Designing a minibinder against CheW

The target is the chemotaxis protein CheW from Xanthomonadales: MTGTAPDDRSTWLGFSLKGQRYAVSLAAVREVIRPGDITPVPGAPHDVLGIVNLRGQIVPVLDGRRRFGLEGQVDEQHADGQRVIVFDDAGSVVGMRIDLIGDMLQLDTSEVSPPPPGRAERRDDPVSGVVTRDDGFIALVDVPRLCRA

The starting design is a 69-residue minibinder: QVYPVRRLVVDRQPSGLLRVLLLDGAAQLEVPAAPGRYRRRFRFRGRLSEATFEVRDGDVVSARTRRLQ

In silico complex, binder last:
Amino acid sequence: MTGTAPDDRSTWLGFSLKGQRYAVSLAAVREVIRPGDITPVPGAPHDVLGIVNLRGQIVPVLDGRRRFGLEGQVDEQHADGQRVIVFDDAGSVVGMRIDLIGDMLQLDTSEVSPPPPGRAERRDDPVSGVVTRDDGFIALVDVPRLCRA
Amino acid sequence: QVYPVRRLVVDRQPSGLLRVLLLDGAAQLEVPAAPGRYRRRFRFRGRLSEATFEVRDGDVVSARTRRLQ
Repeated sequence: MTGTAPDDRSTWLGFSLKGQRYAVSLAAVREVIRPGDITPVPGAPHDVLGIVNLRGQIVPVLDGRRRFGLEGQVDEQHADGQRVIVFDDAGSVVGMRIDLIGDMLQLDTSEVSPPPPGRAERRDDPVSGVVTRDDGFIALVDVPRLCRA
Repeated sequence: QVYPVRRLVVDRQPSGLLRVLLLDGAAQLEVPAAPGRYRRRFRFRGRLSEATFEVRDGDVVSARTRRLQ
């Protein structure tokens, strides 16, 4: 049994929504931008803020709070810290506005617990697992589920 | 090797330092917010590399990386 931390650890990008901690695999992150110039789209779903033009590519942008069922006003303290994480999942390019970018995290699959029981029944729930840290829980986000309409 | 700015995340910390996340290098680094050029070493997949940041107006305006090993 090897006790050394292996090179196969994955890196995750932390972020927060309404004070709740989340992380997404860094491999799924194309870029992170400031949330300027989002163009609203009439008739778009409730959790879609609109689109951005990224170097000629039209990218839809989700409202992270609404997507995760954490609806409420974005307070003024988070306005300057907000970012849009742009994901690339096998050619699907989608952005999501989040409250704050957190730290990069090194996670091992052995650290991951299943999501809470009530959550696991939702077909469109983007949370795929949870890790425990000394200061709380971090919910892991499955980008393919996140990118589904 | 020129590192595209879009693959960076830059935040100002309460200390006054800039936190810089290099998405391609899986690295979290800190540089001063004062104008200038700053170099930081980091290890990615066992290889030692060096990032060079140019800071202006409290922001990182360019980043370059090169492998040292």

Every structure and outcome here comes from a model's prediction, with nothing measured in an experiment.

The first variant is Y3→P/D11→E/F44→H/E54→D. Of these binder residues, only D11, on the first strand, holds a steady contact, a salt bridge to the target's R83. Assuming the binder acquires these substitutions, the complex is predicted to be less stable. E11 keeps the salt bridge and the other three stay clear of the target, so the contacts don't explain the loss. The starting design remains the reference, the best design so far, on which the next variant is built.

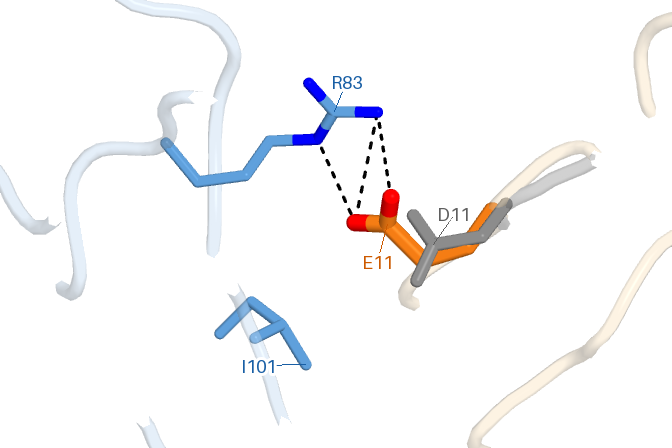
D11→E beside the target's R83 and I101, with the old side chain in gray, the new one in orange and target residues in blue. The close-ups each come from a single predicted structure, whose polar contacts are dashed; the text follows the consensus of the predictions, so the two can differ.

Next is R12→L, also on the binder's first strand, where the arginine has no lasting contact with CheW. With it in place, the binder plausibly binds better, according to the model, and this variant becomes the reference. L12 doesn't engage the target either, and the binder's R7 and L23 stop packing against the target's R30 and E31, respectively. Leucine may suit the binder's own fold better, but the interface offers no explanation.

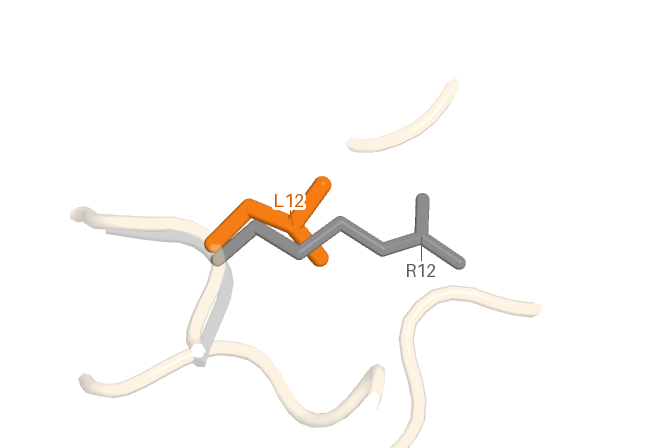
R12→L, with no target residue near enough to draw.

L8→W/G25→A/Q28→E/A33→P follows. In the binder, L8 grazes the target's V32, while G25 and A33 sit in loops with no steady contact. Q28, on the third strand, hydrogen-bonds to the target's D103 and to the backbone of its M104. Following these substitutions, the target is expected to be bound worse than by the reference. W8 still only grazes V32, but E28 loses the hydrogen bonds and puts a negative charge next to D103. The binder's A26 and F44 also come off the target's T11 and D7, and R7 loses its bond to the backbone of the target's R30. Charge repulsion is a likely contributor, though the other substitutions could share the blame.

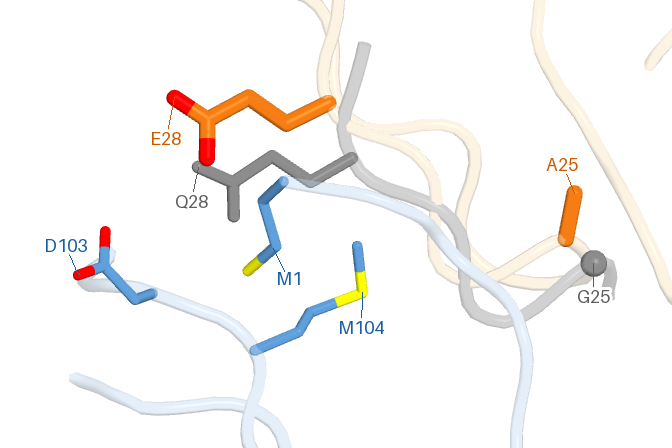
Q28→E and G25→A, with the target's M1, D103 and M104.

Q1→P changes the binder's first residue, which has no regular contact with the target. In the computed outcome, the stability of the complex is essentially unchanged. Proline makes no contact either, as might be expected at a loose chain end. The reference keeps Q1.

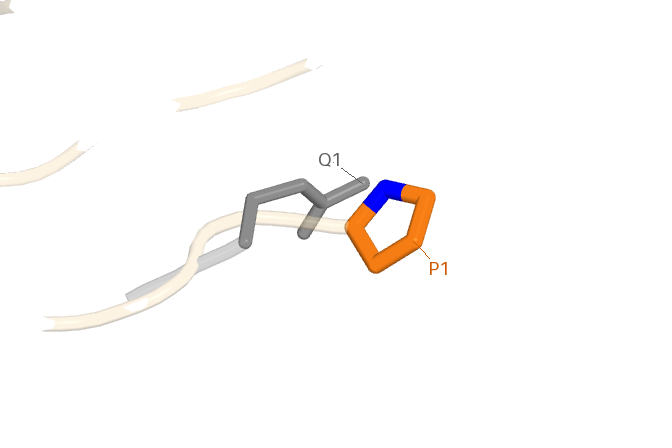
Q1→P, with no target residue within drawing range.

Q28→H alters only the binder glutamine that bonds to the target's D103 and M104. Upon this substitution, the complex is predicted to form far less readily, and the model cannot place the binder with confidence. Glutamine carries a hydrogen-bond donor and an acceptor at the end of a flexible arm. Histidine can play both roles too, but its rigid ring probably cannot reach the same partners.

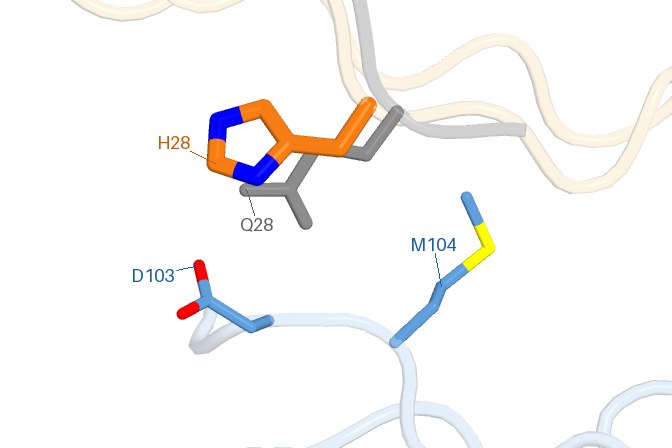
Q28→H near the target's D103 and M104.

One position back on that strand is A27→V. The binder's alanine just brushes the target's M104. With valine in place, predicted binding is far weaker than for the reference, and no reliable binding arrangement emerges. So light a contact hardly accounts for that. Perhaps there is little room here, and a larger side chain disturbs the strand that presents Q28.

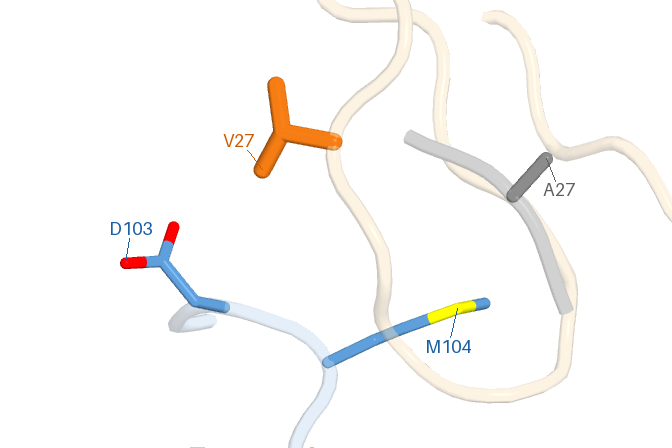
A27→V, laid onto the earlier design's pose, with the target's D103 and M104.

V9→Y replaces a valine on the binder's first strand that rests against the target's V32 and I101. Assuming the binder takes this substitution, the modelled complex is about as stable as before. Tyrosine keeps that packing and also reaches the target's R83. However, the binder's D11 loses its salt bridge to R83, and its L23 and F44 leave the target's L26 and D7. The hydrophobic patch evidently has room for a ring, but gains and losses may cancel. V9 stays.

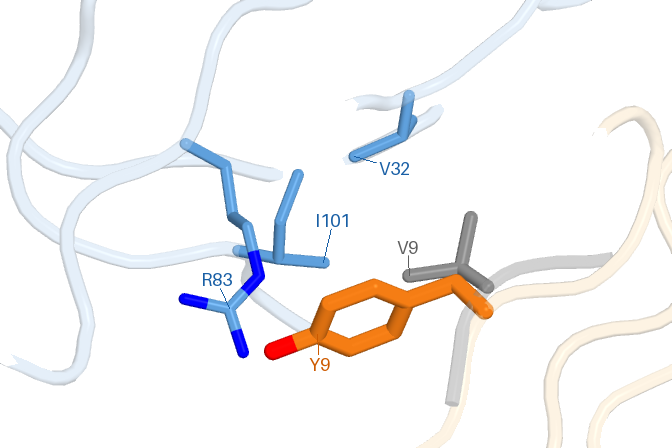
V9→Y among the target's V32, R83 and I101.

L23→V/A27→L pairs a smaller side chain with a larger one. The binder's L23, in a loop, leans on the target's L26, while A27 lightly touches the target's M104. With both in place, the model suggests that the binder binds far worse, and it finds no dependable pose. The two effects can't be separated, but the result fits the idea that position 27 has little room to spare.

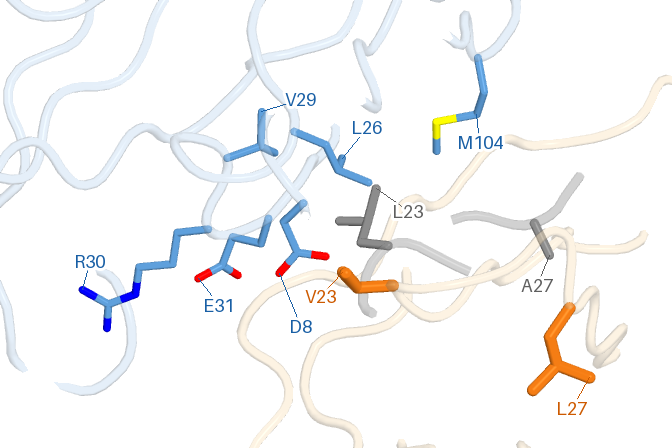
L23→V and A27→L, with the target's D8, L26, V29, R30, E31 and M104.

R6→Y falls in the loop before the binder's first strand. The arginine lies against the target's E31 and close to its R55, which shares its positive charge. Following the substitution, the target is predicted to be bound far worse than by the reference, with the binder's placement left uncertain. Removing a like-charge pair might look helpful, but arginine's long, flexible, positive side chain probably suits the acidic E31 in a way that tyrosine cannot.

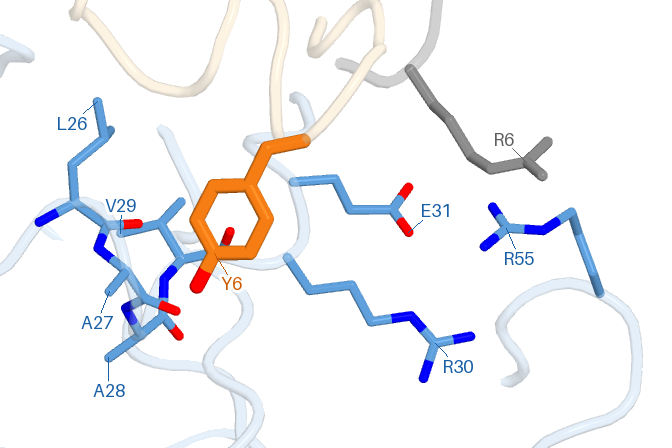
R6→Y, laid onto the earlier design's pose, with the target's L26 through E31 and R55.

Next comes Q1→P/L22→D/G25→N/F44→H. The binder's Q1 and G25 have no steady partners, L22 on the second strand skims the target's M104, and F44 on the fourth packs against the target's D7. The predicted outcome is a stabilized complex, and this variant becomes the reference. P1, N25 and H44 make no lasting contact, and D22 still only skims M104. Elsewhere, the binder's R6 now packs against the target's R55, and D11 loses its salt bridge. Q1→P was neutral alone, which points toward the other three without singling one out. These contact changes don't clearly explain the gain.

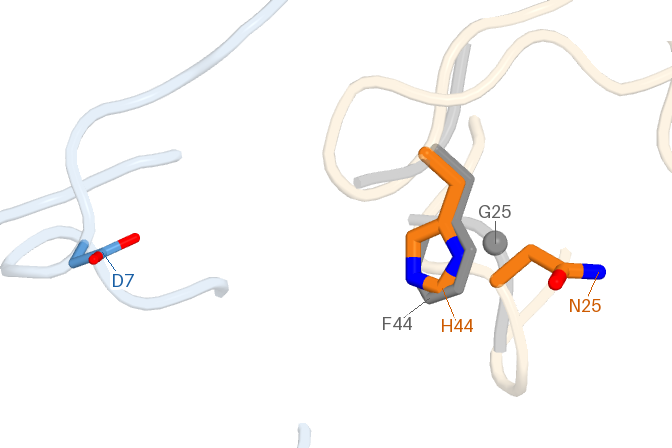
F44→H and G25→N, with the target's D7.

Y3→R/F53→L swaps two aromatic binder residues, one in the opening loop and one on the fifth strand, neither in steady contact with CheW. Upon these substitutions, the complex is expected to form more readily, and both are carried into a new reference. Neither new side chain engages the target, but the binder's D11 regains its salt bridge with the target's R83, and L21 packs against the target's M104. The effect appears indirect, perhaps a settling of the binder's strands, and either substitution could be responsible.

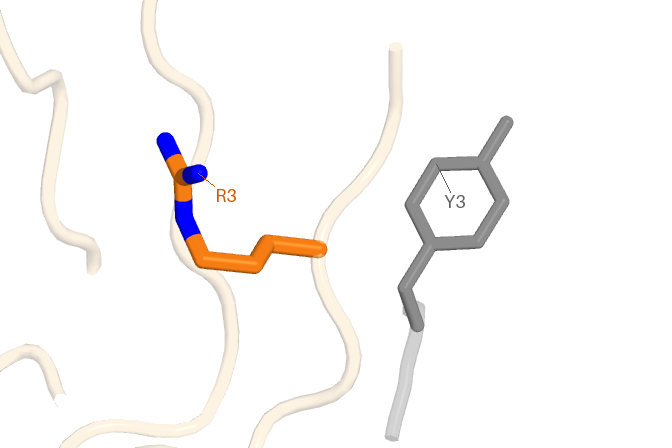
Y3→R, with the old binder laid onto the new pose and no target residue close enough to show.

R7→K/L23→V alters two binder loop residues. R7 hydrogen-bonds to the backbone of the target's V29 and R30, and L23 now rests on the target's L26 and E31. With these substitutions in place, computed binding is weaker than for the reference. K7 loses the backbone bonds and lies near the target's positive R55, while V23 keeps L26 but trades E31 for V29. The binder's R6 and A26 also lose their packing on the target's R55 and T11. Lysine retains arginine's charge without its broad array of hydrogen-bond donors, which may matter here, although the valine could contribute too.

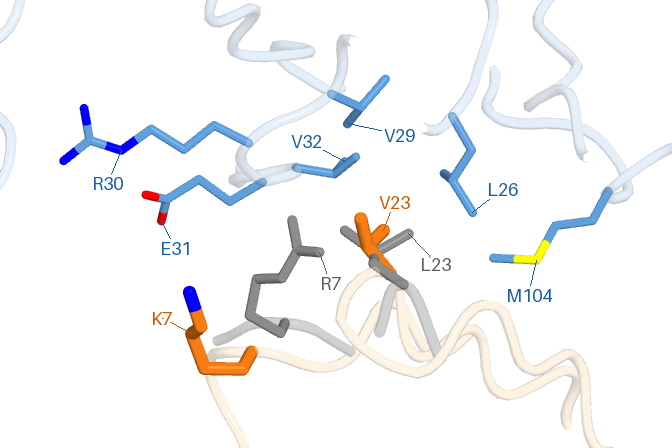
L23→V and R7→K, with the target's L26, V29, R30, E31, V32 and M104.

L23→F enlarges that same binder leucine, which sits against the target's L26 and E31. Assuming the binder acquires it, the complex is predicted to be much less stable. Phenylalanine keeps those neighbors and adds the target's L13, V29, V32 and M104, while the binder's V9 comes away from the target's I101. Touching more of the target is no guarantee of a better fit: the ring may wedge into the interface and disturb the packing around it.

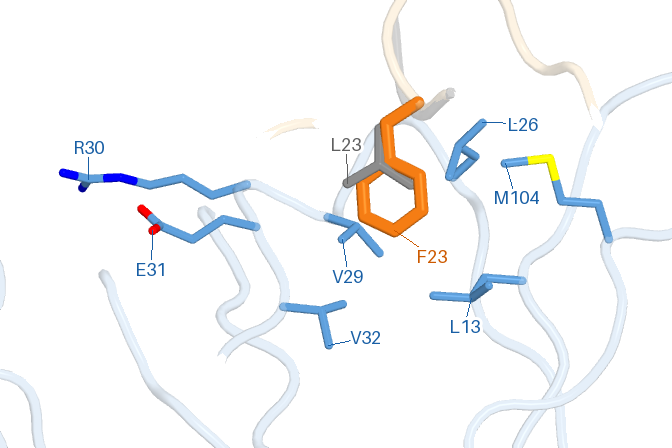
L23→F amid the target's L13, L26, V29, R30, E31, V32 and M104.

In R7→M/L21→V/A27→I/Q28→N, the binder's R7 starts out bonded to the backbone of the target's V29 and R30. L21 packs on the target's M104, A27 brushes it, and Q28 bonds to its backbone and to D103. With this set in place, the model suggests far poorer binding and settles on no trustworthy pose. Methionine lacks arginine's donors, valine and asparagine shorten the reach at 21 and 28, and isoleucine adds bulk at 27. Any of these could be costly.

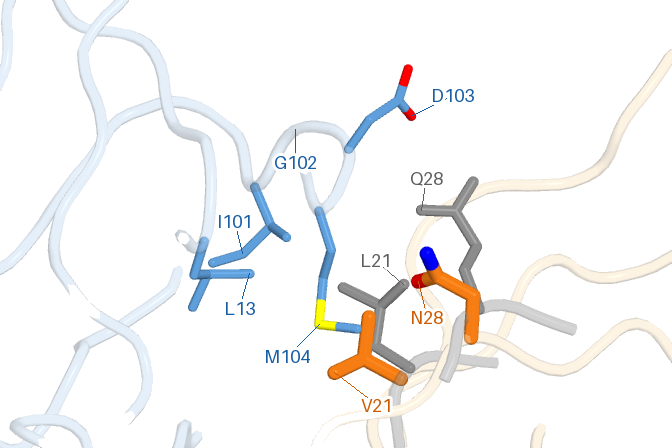
L21→V and Q28→N, with the target's L13, I101, G102, D103 and M104.

L23→V/A27→S returns to the binder leucine on the target's L26 and E31 and the alanine beside its M104. Following these substitutions, the target is expected to be bound far worse than by the reference. V23 again packs against L26 and V29, and S27 only grazes M104, but the binder shifts. Its R7 gives up the bond to the V29 backbone, forms a salt bridge with the target's E31 and approaches the target's R55, which R6 leaves. Serine is hardly larger than alanine, so position 27 may need to be nonpolar as well as small. That remains tentative, because L23→V is also present.

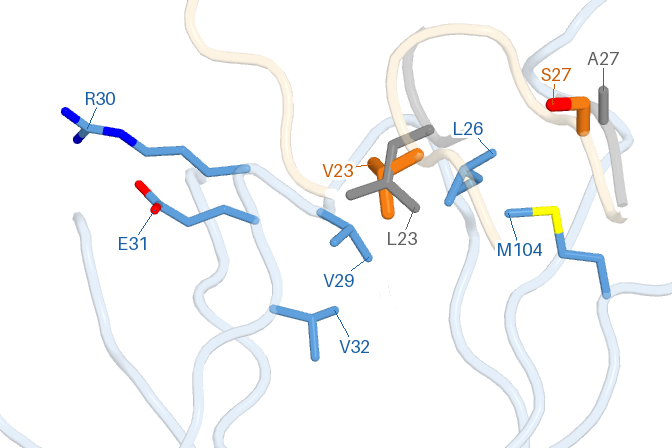
L23→V and A27→S beside the target's L26, V29, R30, E31, V32 and M104.

R19→W/A27→K changes the binder's second and third strands. R19 hydrogen-bonds to the backbone of the target's I101, lies against G102 and forms a salt bridge with D103, while A27 has its slight contact with the target's M104. The predicted outcome is a greatly destabilized complex, with no confident placement of the binder. Tryptophan cannot supply the salt bridge, and lysine is both large and charged for position 27. Either could be enough.

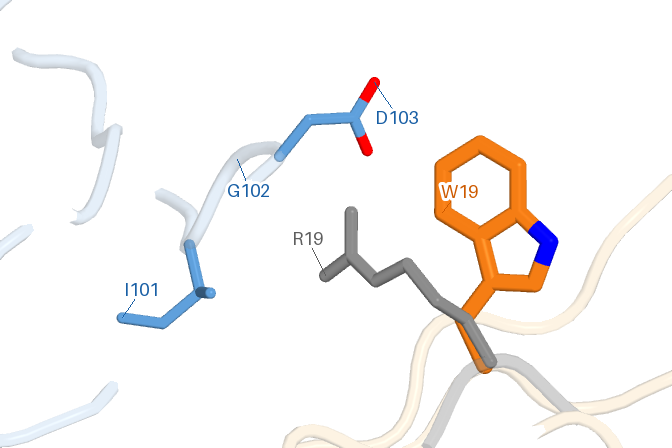
R19→W next to the target's I101, G102 and D103.

The best design overall is the one reached with Y3→R/F53→L. It carries Q1→P/Y3→R/R12→L/L22→D/G25→N/F44→H/F53→L, has a confidently modelled interface, and is predicted to bind far better than the starting design.

Its sequence is: PVRPVRRLVVDLQPSGLLRVLDLDNAAQLEVPAAPGRYRRRFRHRGRLSEATLEVRDGDVVSARTRRLQ

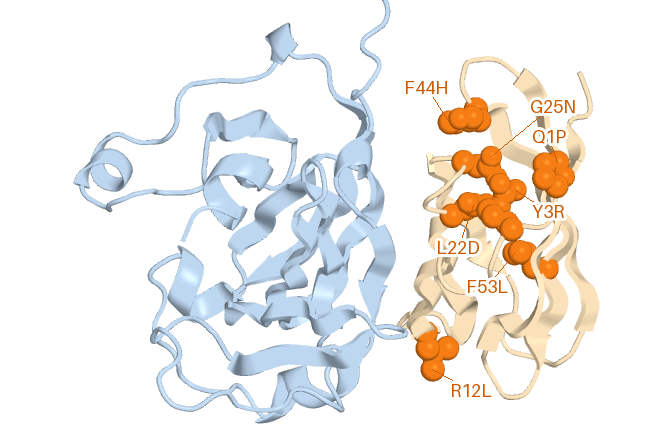
The whole final complex, with the target in pale blue, the binder in pale orange and the side chains that differ from the start as orange spheres.

The predictions favor preserving the binder's main contact residues, since the gains all came from positions that end up with little or no target contact. Along the target's strand from I101 to M104, they favor a glutamine at binder position 28 to hydrogen-bond with D103 and the M104 backbone. R19 offers a positive partner for D103 and L21 packs on M104, though neither was changed alone. Around the target's V29 to E31, they favor arginine at 6 and, less certainly, at 7, where it bonds to the backbone.

The hydrophobic contacts appear to need a good fit more than extra bulk: leucine at 23 against the target's L26, valine or tyrosine at 9 against V32 and I101, and alanine at 27 beside M104. The binder's A26 rests on the target's T11, and D11 pairs with R83, although that salt bridge can lapse without a predicted penalty. The modelled results argue against an aromatic ring at 6 or 23, histidine at 28 and a larger side chain at 27. On weaker evidence from combined substitutions, they also discourage a polar residue at 27, valine at 23 and a negative charge facing the target's D103.